The target was a hemerythrin-like domain-containing protein from Pseudopedobacter.

Target sequence: MKKAPIKRSEFLVQLSRDHHLTLLFCWKIKEGLKKDIPLILKDYVLFFWNEHMQKHFNQEEELLFARSSSSLCELVTQQHLQINGIISQIKDSDNPQKTIFQTLIDRVNQHIRLEEREVFPFLEKTLSKEELEKIGETLKNEKDDFADDYHVEFWKH

Starting minibinder: MRLSRRARRVVRRYRREARREGPRDPIPFLFRLASELQRVGVWFYLFDPDDPEDVAAVKSLLE

Backbone model:
Amino acid sequence: MKKAPIKRSEFLVQLSRDHHLTLLFCWKIKEGLKKDIPLILKDYVLFFWNEHMQKHFNQEEELLFARSSSSLCELVTQQHLQINGIISQIKDSDNPQKTIFQTLIDRVNQHIRLEEREVFPFLEKTLSKEELEKIGETLKNEKDDFADDYHVEFWKH
Amino acid sequence: MRLSRRARRVVRRYRREARREGPRDPIPFLFRLASELQRVGVWFYLFDPDDPEDVAAVKSLLE
Repeated sequence: MKKAPIKRSEFLVQLSRDHHLTLLFCWKIKEGLKKDIPLILKDYVLFFWNEHMQKHFNQEEELLFARSSSSLCELVTQQHLQINGIISQIKDSDNPQKTIFQTLIDRVNQHIRLEEREVFPFLEKTLSKEELEKIGETLKNEKDDFADDYHVEFWKH
Repeated sequence: MRLSRRARRVVRRYRREARREGPRDPIPFLFRLASELQRVGVWFYLFDPDDPEDVAAVKSLLE
């Protein structure tokens, strides 16, 4: 059974591109968990968080979620806090356990799915075209040249 | 799936690469294809490697 492509407003598509990179991040961590390399995984998690994911969360909160009192937007904002907390635990651990990395990628995956399937469609229906256009212009002006070019390709066989 | 001209060029390039070498790690190969299709503005696929429907959908573009 084929899955229909998700259509995204042109004004939010950059955020969905960020989500695609983040799902690849989750997959890379899952591959690394097979290899007993917790310090490399810690360094990669912090690299991805500092260079990309934190900015993405801030953009969503400032541009989208602050515009709505919806319980969906409150839920995903709380998920941002939970993910930040897990990353802080990883940062503060000298030898993080495999279970905290697994918790991280499970929460991030669940969070992205909620945003793409419920939150973004809700906002696309409830925000005006003018509001969406303003958000899209702001996202363009906050250019992000991030490439996930971490120097160790630990996920490769 | 209905693809633009730019998207068809991306798919053709990836079909050639797949036939010539056969990827050792098919998931990163499929992520690259999906990412390039997004970049040419065709469609967003939320590619989840733990979802067999996502994997099958992107793989079908290479057939």

All structures and binding effects described here were predicted by computation, and none was measured.

## Mutant 1: L33Y + A34I + L46D

In binder helix 2, L33 had no stable target contact and A34 grazed target H20, while loop residue L46 lay against target R113 and E116. The mutant scored above the starting design and became the baseline.

Y33 stayed out of the interface, I34 packed against H20, and D46 formed salt bridges with target K3, R113 and R117, plus a backbone hydrogen bond to R113. A carboxylate plausibly suited this basic cluster better than leucine, although its contribution was not isolated.

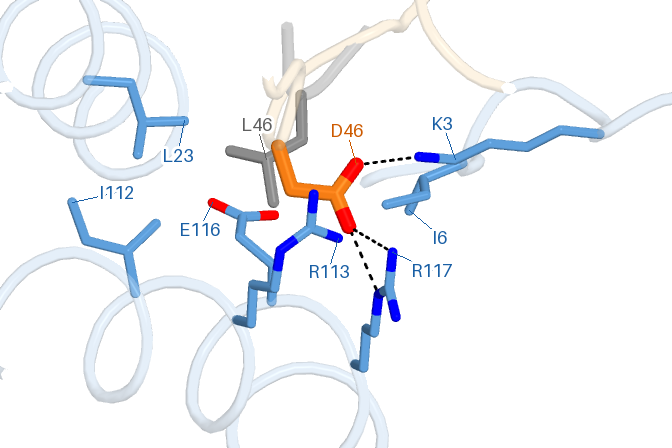
L46D near target K3, R113 and R117, with the old side chain gray, the new one orange and target residues blue. Here and below, any dashes link polar atoms that lie close in one sampled model; the description keeps to bonds found in a majority of the models.

## Mutant 2: F31Y + W43Y + F44V

F31, in helix 2, rested on target H20, L23 and L24. In the loop, W43 touched target I6 and V13, pairing backbones with I6, and F44 touched target P5. Together the substitutions were predicted to weaken binding greatly.

No reliable complex emerged, so the loss could not be traced to a particular contact.

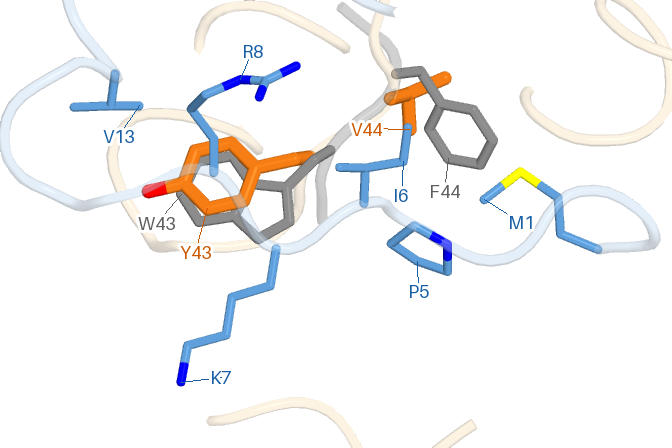
W43Y + F44V beside target P5, I6 and V13.

## Mutant 3: Q38S + D46Y + P49L

Q38 in helix 2 touched target H20, D46 engaged the basic cluster, and loop residue P49 lay on target W27. This combination scored far below the baseline.

S38 made a backbone hydrogen bond to target R17, and L49 still met W27. Y46 hydrogen-bonded to target R113 and packed against R113 and R117, but could not replace the salt bridges, which was probably costly.

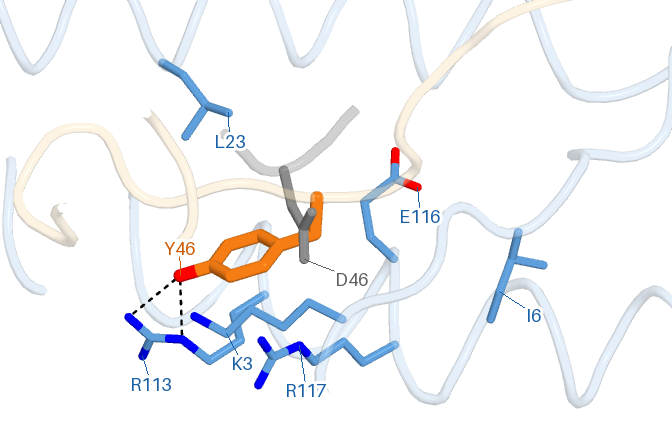
D46Y among target K3, R113 and R117.

## Mutant 4: F31M + Y45I + D46P

Along with F31's packing and D46's salt bridges, this mutant altered loop residue Y45, which touched target I6, R8, S16 and E116. Predicted binding weakened sharply.

The binder could not be placed with confidence. Proline removed a charge and a backbone NH, and two aromatic rings were lost, any of which might have mattered.

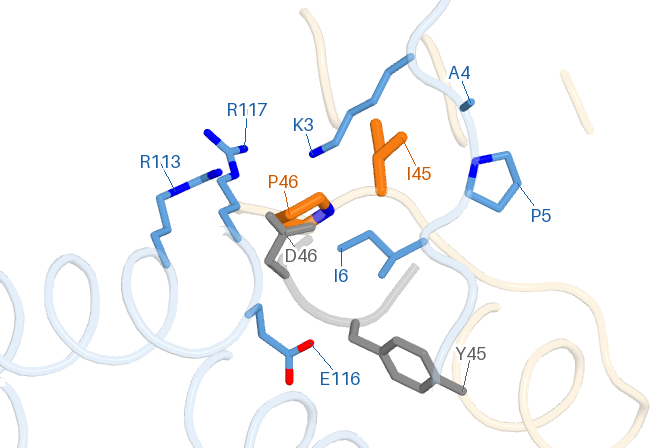
Y45I + D46P overlaid on the baseline pose, near target I6, R113 and E116.

## Mutant 5: F31Y + I34T

Both original helix 2 residues packed against target H20, and F31 also made a backbone hydrogen bond to it. The pair scored below the baseline.

Y31 kept the packing without that bond, while T34 hydrogen-bonded to H20. Added polarity may have been unwelcome beside target L23 and L24.

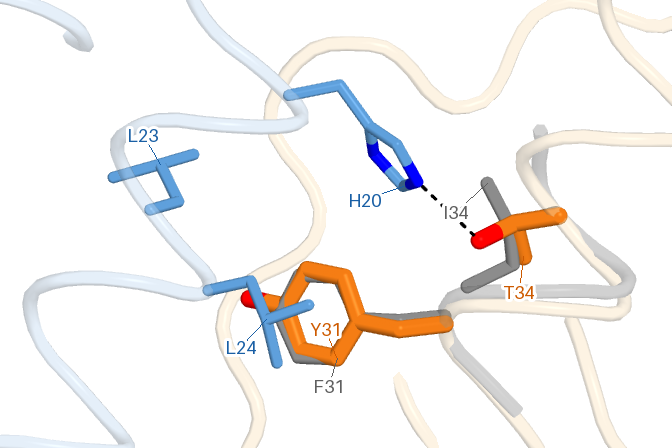
F31Y + I34T facing target H20, L23 and L24.

## Mutant 6: Y45T + D46Q + D50W

In the binder loop, Y45 provided packing, D46 bridged the basic cluster, and D50 paired with target K30. Replacing them was predicted to weaken binding severely.

There was no dependable pose to inspect. Removing two acids that faced positive charges was one plausible cause.

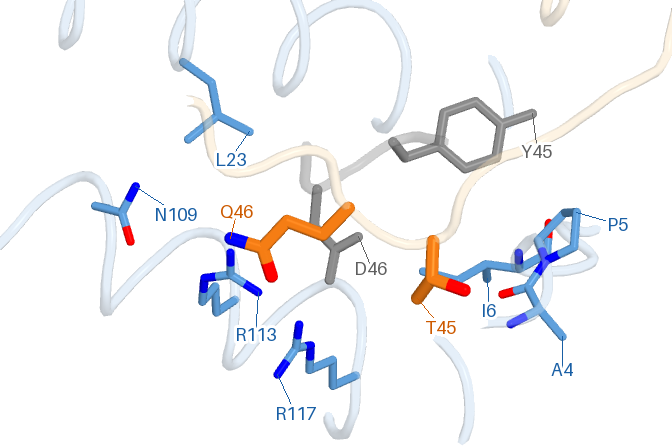
Y45T + D46Q overlaid on the baseline pose, near target I6, R113 and R117.

## Mutant 7: I27A + A57E + S60A

I27 in helix 2 lay against target W27. In helix 3, A57 grazed target K3 and S60 had no consistent partner. The result scored far below the baseline.

A27 still touched W27, E57 met K3 without a salt bridge, and binder D46 lost its backbone hydrogen bond to target R113. Alanine may have covered the indole less well, though the three effects were not separated.

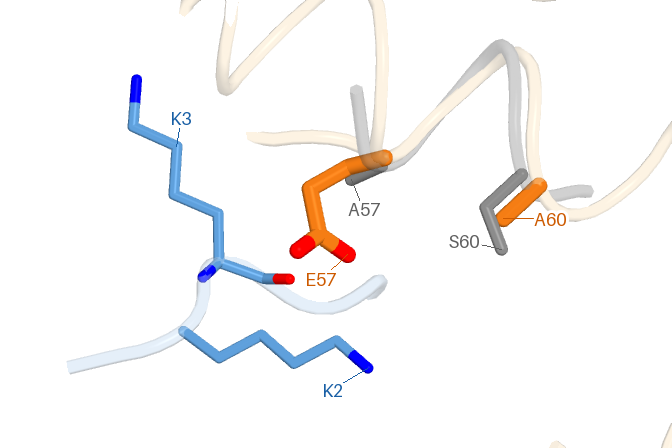
A57E + S60A with target K2 and K3.

## Mutant 8: R24M + F31E + D54S

Loop residue R24 brushed target H157, F31 covered the target's leucine patch, and D54 in helix 3 formed salt bridges with target K3 and R113. Modelled binding was much weaker.

The complex was too uncertain to interpret. Both a charge against leucines and the loss of an acid near basic residues could have hurt.

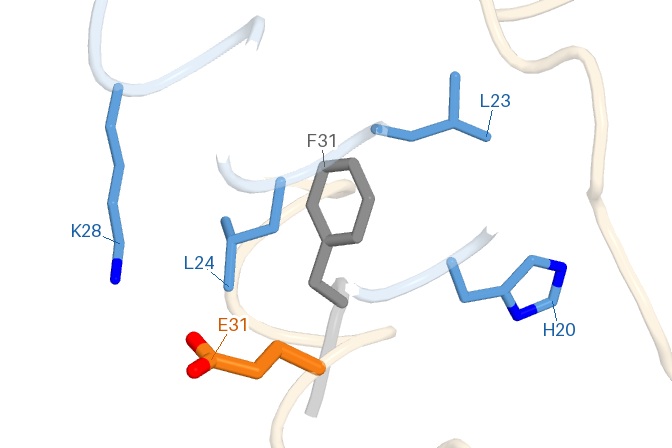
F31E near target H20, L23 and L24.

## Mutant 9: F31Y

Here the ring resting on target H20, L23 and L24 gained a hydroxyl, with nothing else changed. That alone scored far below the baseline.

Y31 retained the packing and the backbone hydrogen bond, so the contacts did not explain the drop. Burying a hydroxyl may have carried a desolvation cost. The milder loss in mutant 5 suggested that I34T partly compensated for tyrosine.

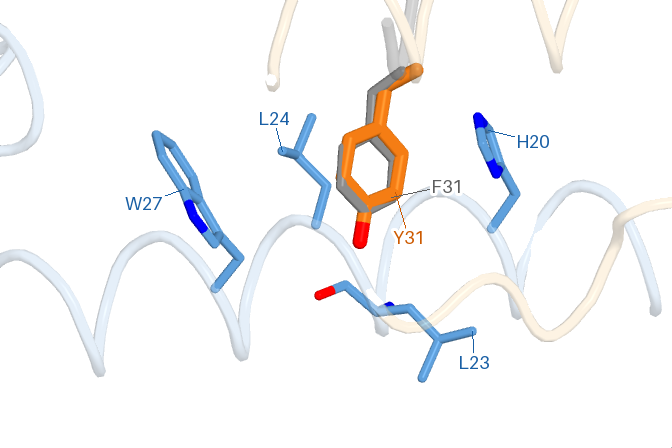
F31Y with target H20, L23, L24 and W27.

## Mutant 10: W43D + F44H

W43 held the loop's backbone pairing with target I6 and touched V13, while F44 met only target P5. These substitutions were predicted to strengthen binding, and both entered the baseline.

D43 lay along target P5, I6 and K7. H44 took over the backbone pairing, packed against target I6, H20 and E116, and hydrogen-bonded to S16 and H20. Binder P28 and S35 also gained contacts, although a few others disappeared. The loop appeared to have shifted, seating an imidazole among polar partners, but neither substitution was tested alone.

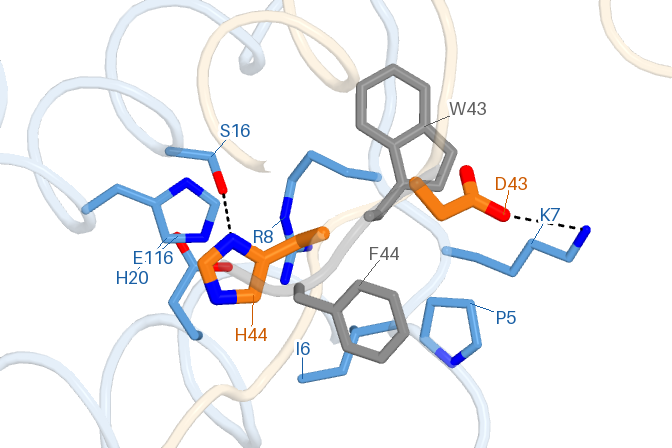
W43D + F44H amid target I6, K7, S16 and H20.

## Mutant 11: D43E + H44Y + D46L

D43 and H44 held those newly formed contacts, and D46 still bridged target K3, R113 and R117. The mutant scored far below the new baseline.

E43 and Y44 only skimmed the target, while L46 packed against target I6, L23 and E116. Hydrophobic contact apparently could not repay the lost hydrogen bonds and salt bridges.

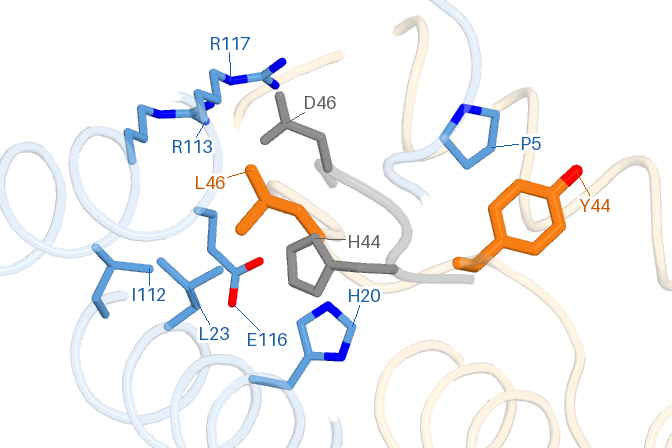
H44Y + D46L near target P5, H20, L23 and E116.

## Mutant 12: D48G + P49M + A57S

Loop residue D48 grazed target R113, P49 sat on target W27, and A57 now had no stable contact. Computed binding weakened markedly.

No convincing pose was found. Introducing glycine while removing proline might have made the loop too flexible.

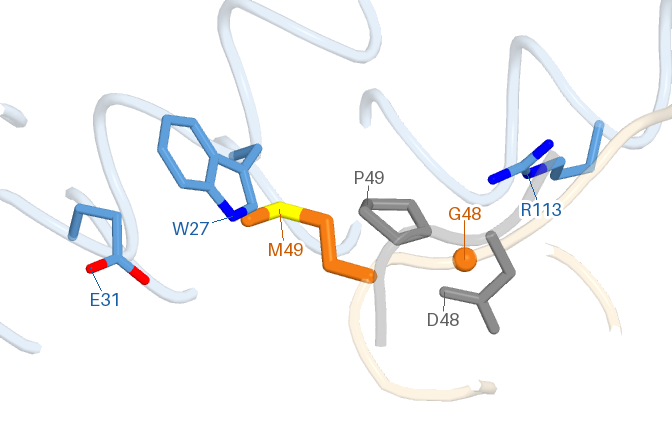
D48G + P49M overlaid on the baseline pose, near target W27, E31 and R113.

## Mutant 13: A57L

This substitution enlarged the same helix 3 alanine, which lacked a steady target partner. It scored above the baseline and was carried forward.

L57 only brushed target K2 and K3, too little to explain the gain clearly. Better packing within the binder was one possibility.

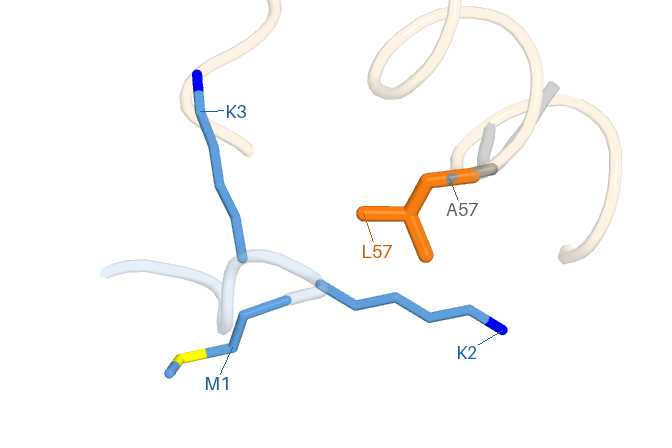
A57L beside target M1, K2 and K3.

## Mutant 14: E36Y + E53L

E36 in helix 2 formed a salt bridge with target R17, whereas E53 in helix 3 made no lasting contact. The prediction was for far weaker binding.

The binder's placement was unreliable. Losing the R17 pairing was a reasonable suspect, but E53L could also have contributed.

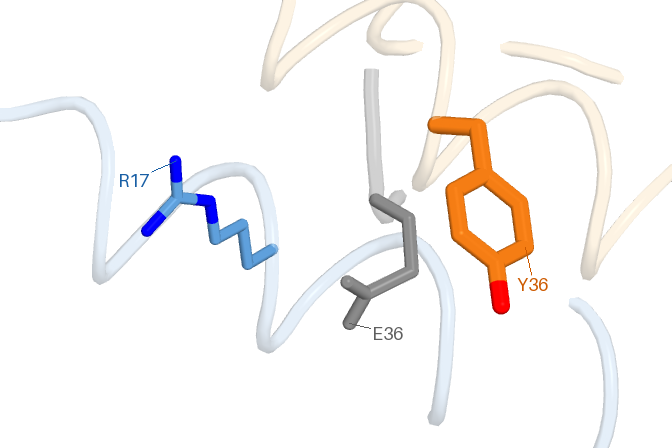
E36Y with target R17.

## Mutant 15: D25Y

D25, in the loop before helix 2, lay against target W27. With tyrosine there, the design scored below the baseline.

Y25 had no stable target contact, suggesting that the larger ring could not occupy the aspartate's place.

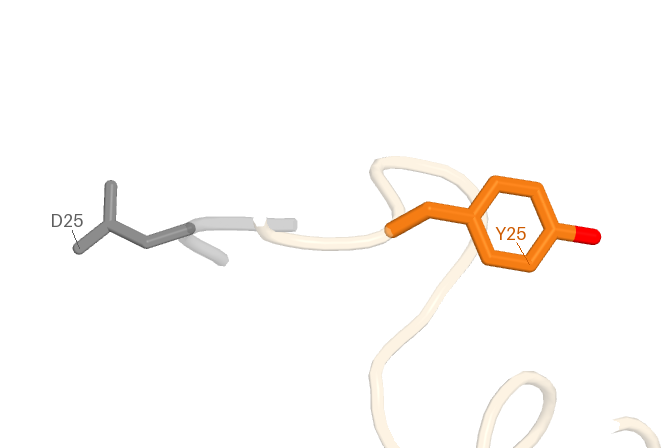
D25Y with the baseline binder overlaid on the mutant pose and no target residue near enough to draw.

## Mutant 16: F31W + Y45R

F31 still covered target H20, L23 and L24, while Y45 now rested on target P5. The double substitution was predicted to weaken binding substantially.

No trustworthy complex resulted. Tryptophan may have been too bulky for the patch, although the added arginine confounded that reading.

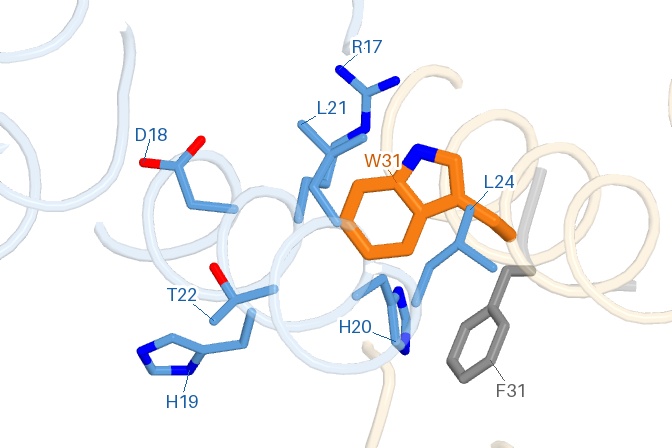
F31W overlaid on the baseline pose, near target H20, L21 and L24.

## Mutant 17: Q38Y

In this baseline, Q38 packed against target V13, S16 and R17 and hydrogen-bonded to S16. Tyrosine scored far below it.

Y38 kept the packing and reached target H20, but both it and binder H44 lacked the former hydrogen bonds to S16. New contacts, including a hydrogen bond from H44 to target E116, apparently did not offset the disturbed polar network.

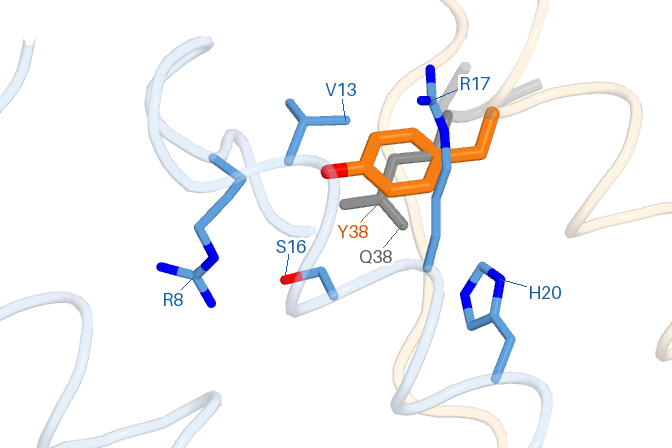
Q38Y among target V13, S16, R17 and H20.

## The resulting design

The best design was mutant 13, carrying L33Y + A34I + W43D + F44H + L46D + A57L. It scored far above the start and had a confidently predicted interface.

Final sequence: MRLSRRARRVVRRYRREARREGPRDPIPFLFRYISELQRVGVDHYDFDPDDPEDVALVKSLLE

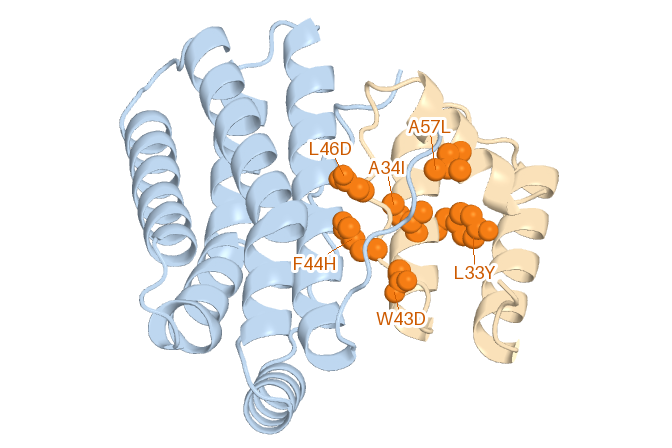
The final complex, with the target pale blue, the binder pale orange and side chains changed from the start as orange spheres.

## What the predictions favored

On binder helix 2, the predictions favored phenylalanine at 31 against target H20, L23 and L24, flanked by nonpolar I27, P28 and I34. Every mutant that replaced F31 lost ground, even when only a hydroxyl was added. Binder D25, I27, P28 and P49 surrounded target W27.

The favored designs met the target's basic residues with acids: binder D46 for K3, R113 and R117, D54 for K3, D50 for K30, and E36 for R17. Mutants lacking any of these acids scored poorly, though all carried other substitutions too.

Around target I6, S16 and H20, the predictions favored polar side chains of modest size, namely the binder's D43 and H44 pair together with Q38, preserving the backbone pairing with I6 and the hydrogen bonds to S16. Leucine was preferred to alanine at binder position 57. The clearest thing to avoid was tyrosine at binder positions 25, 31 or 38, each of which weakened predicted binding on its own.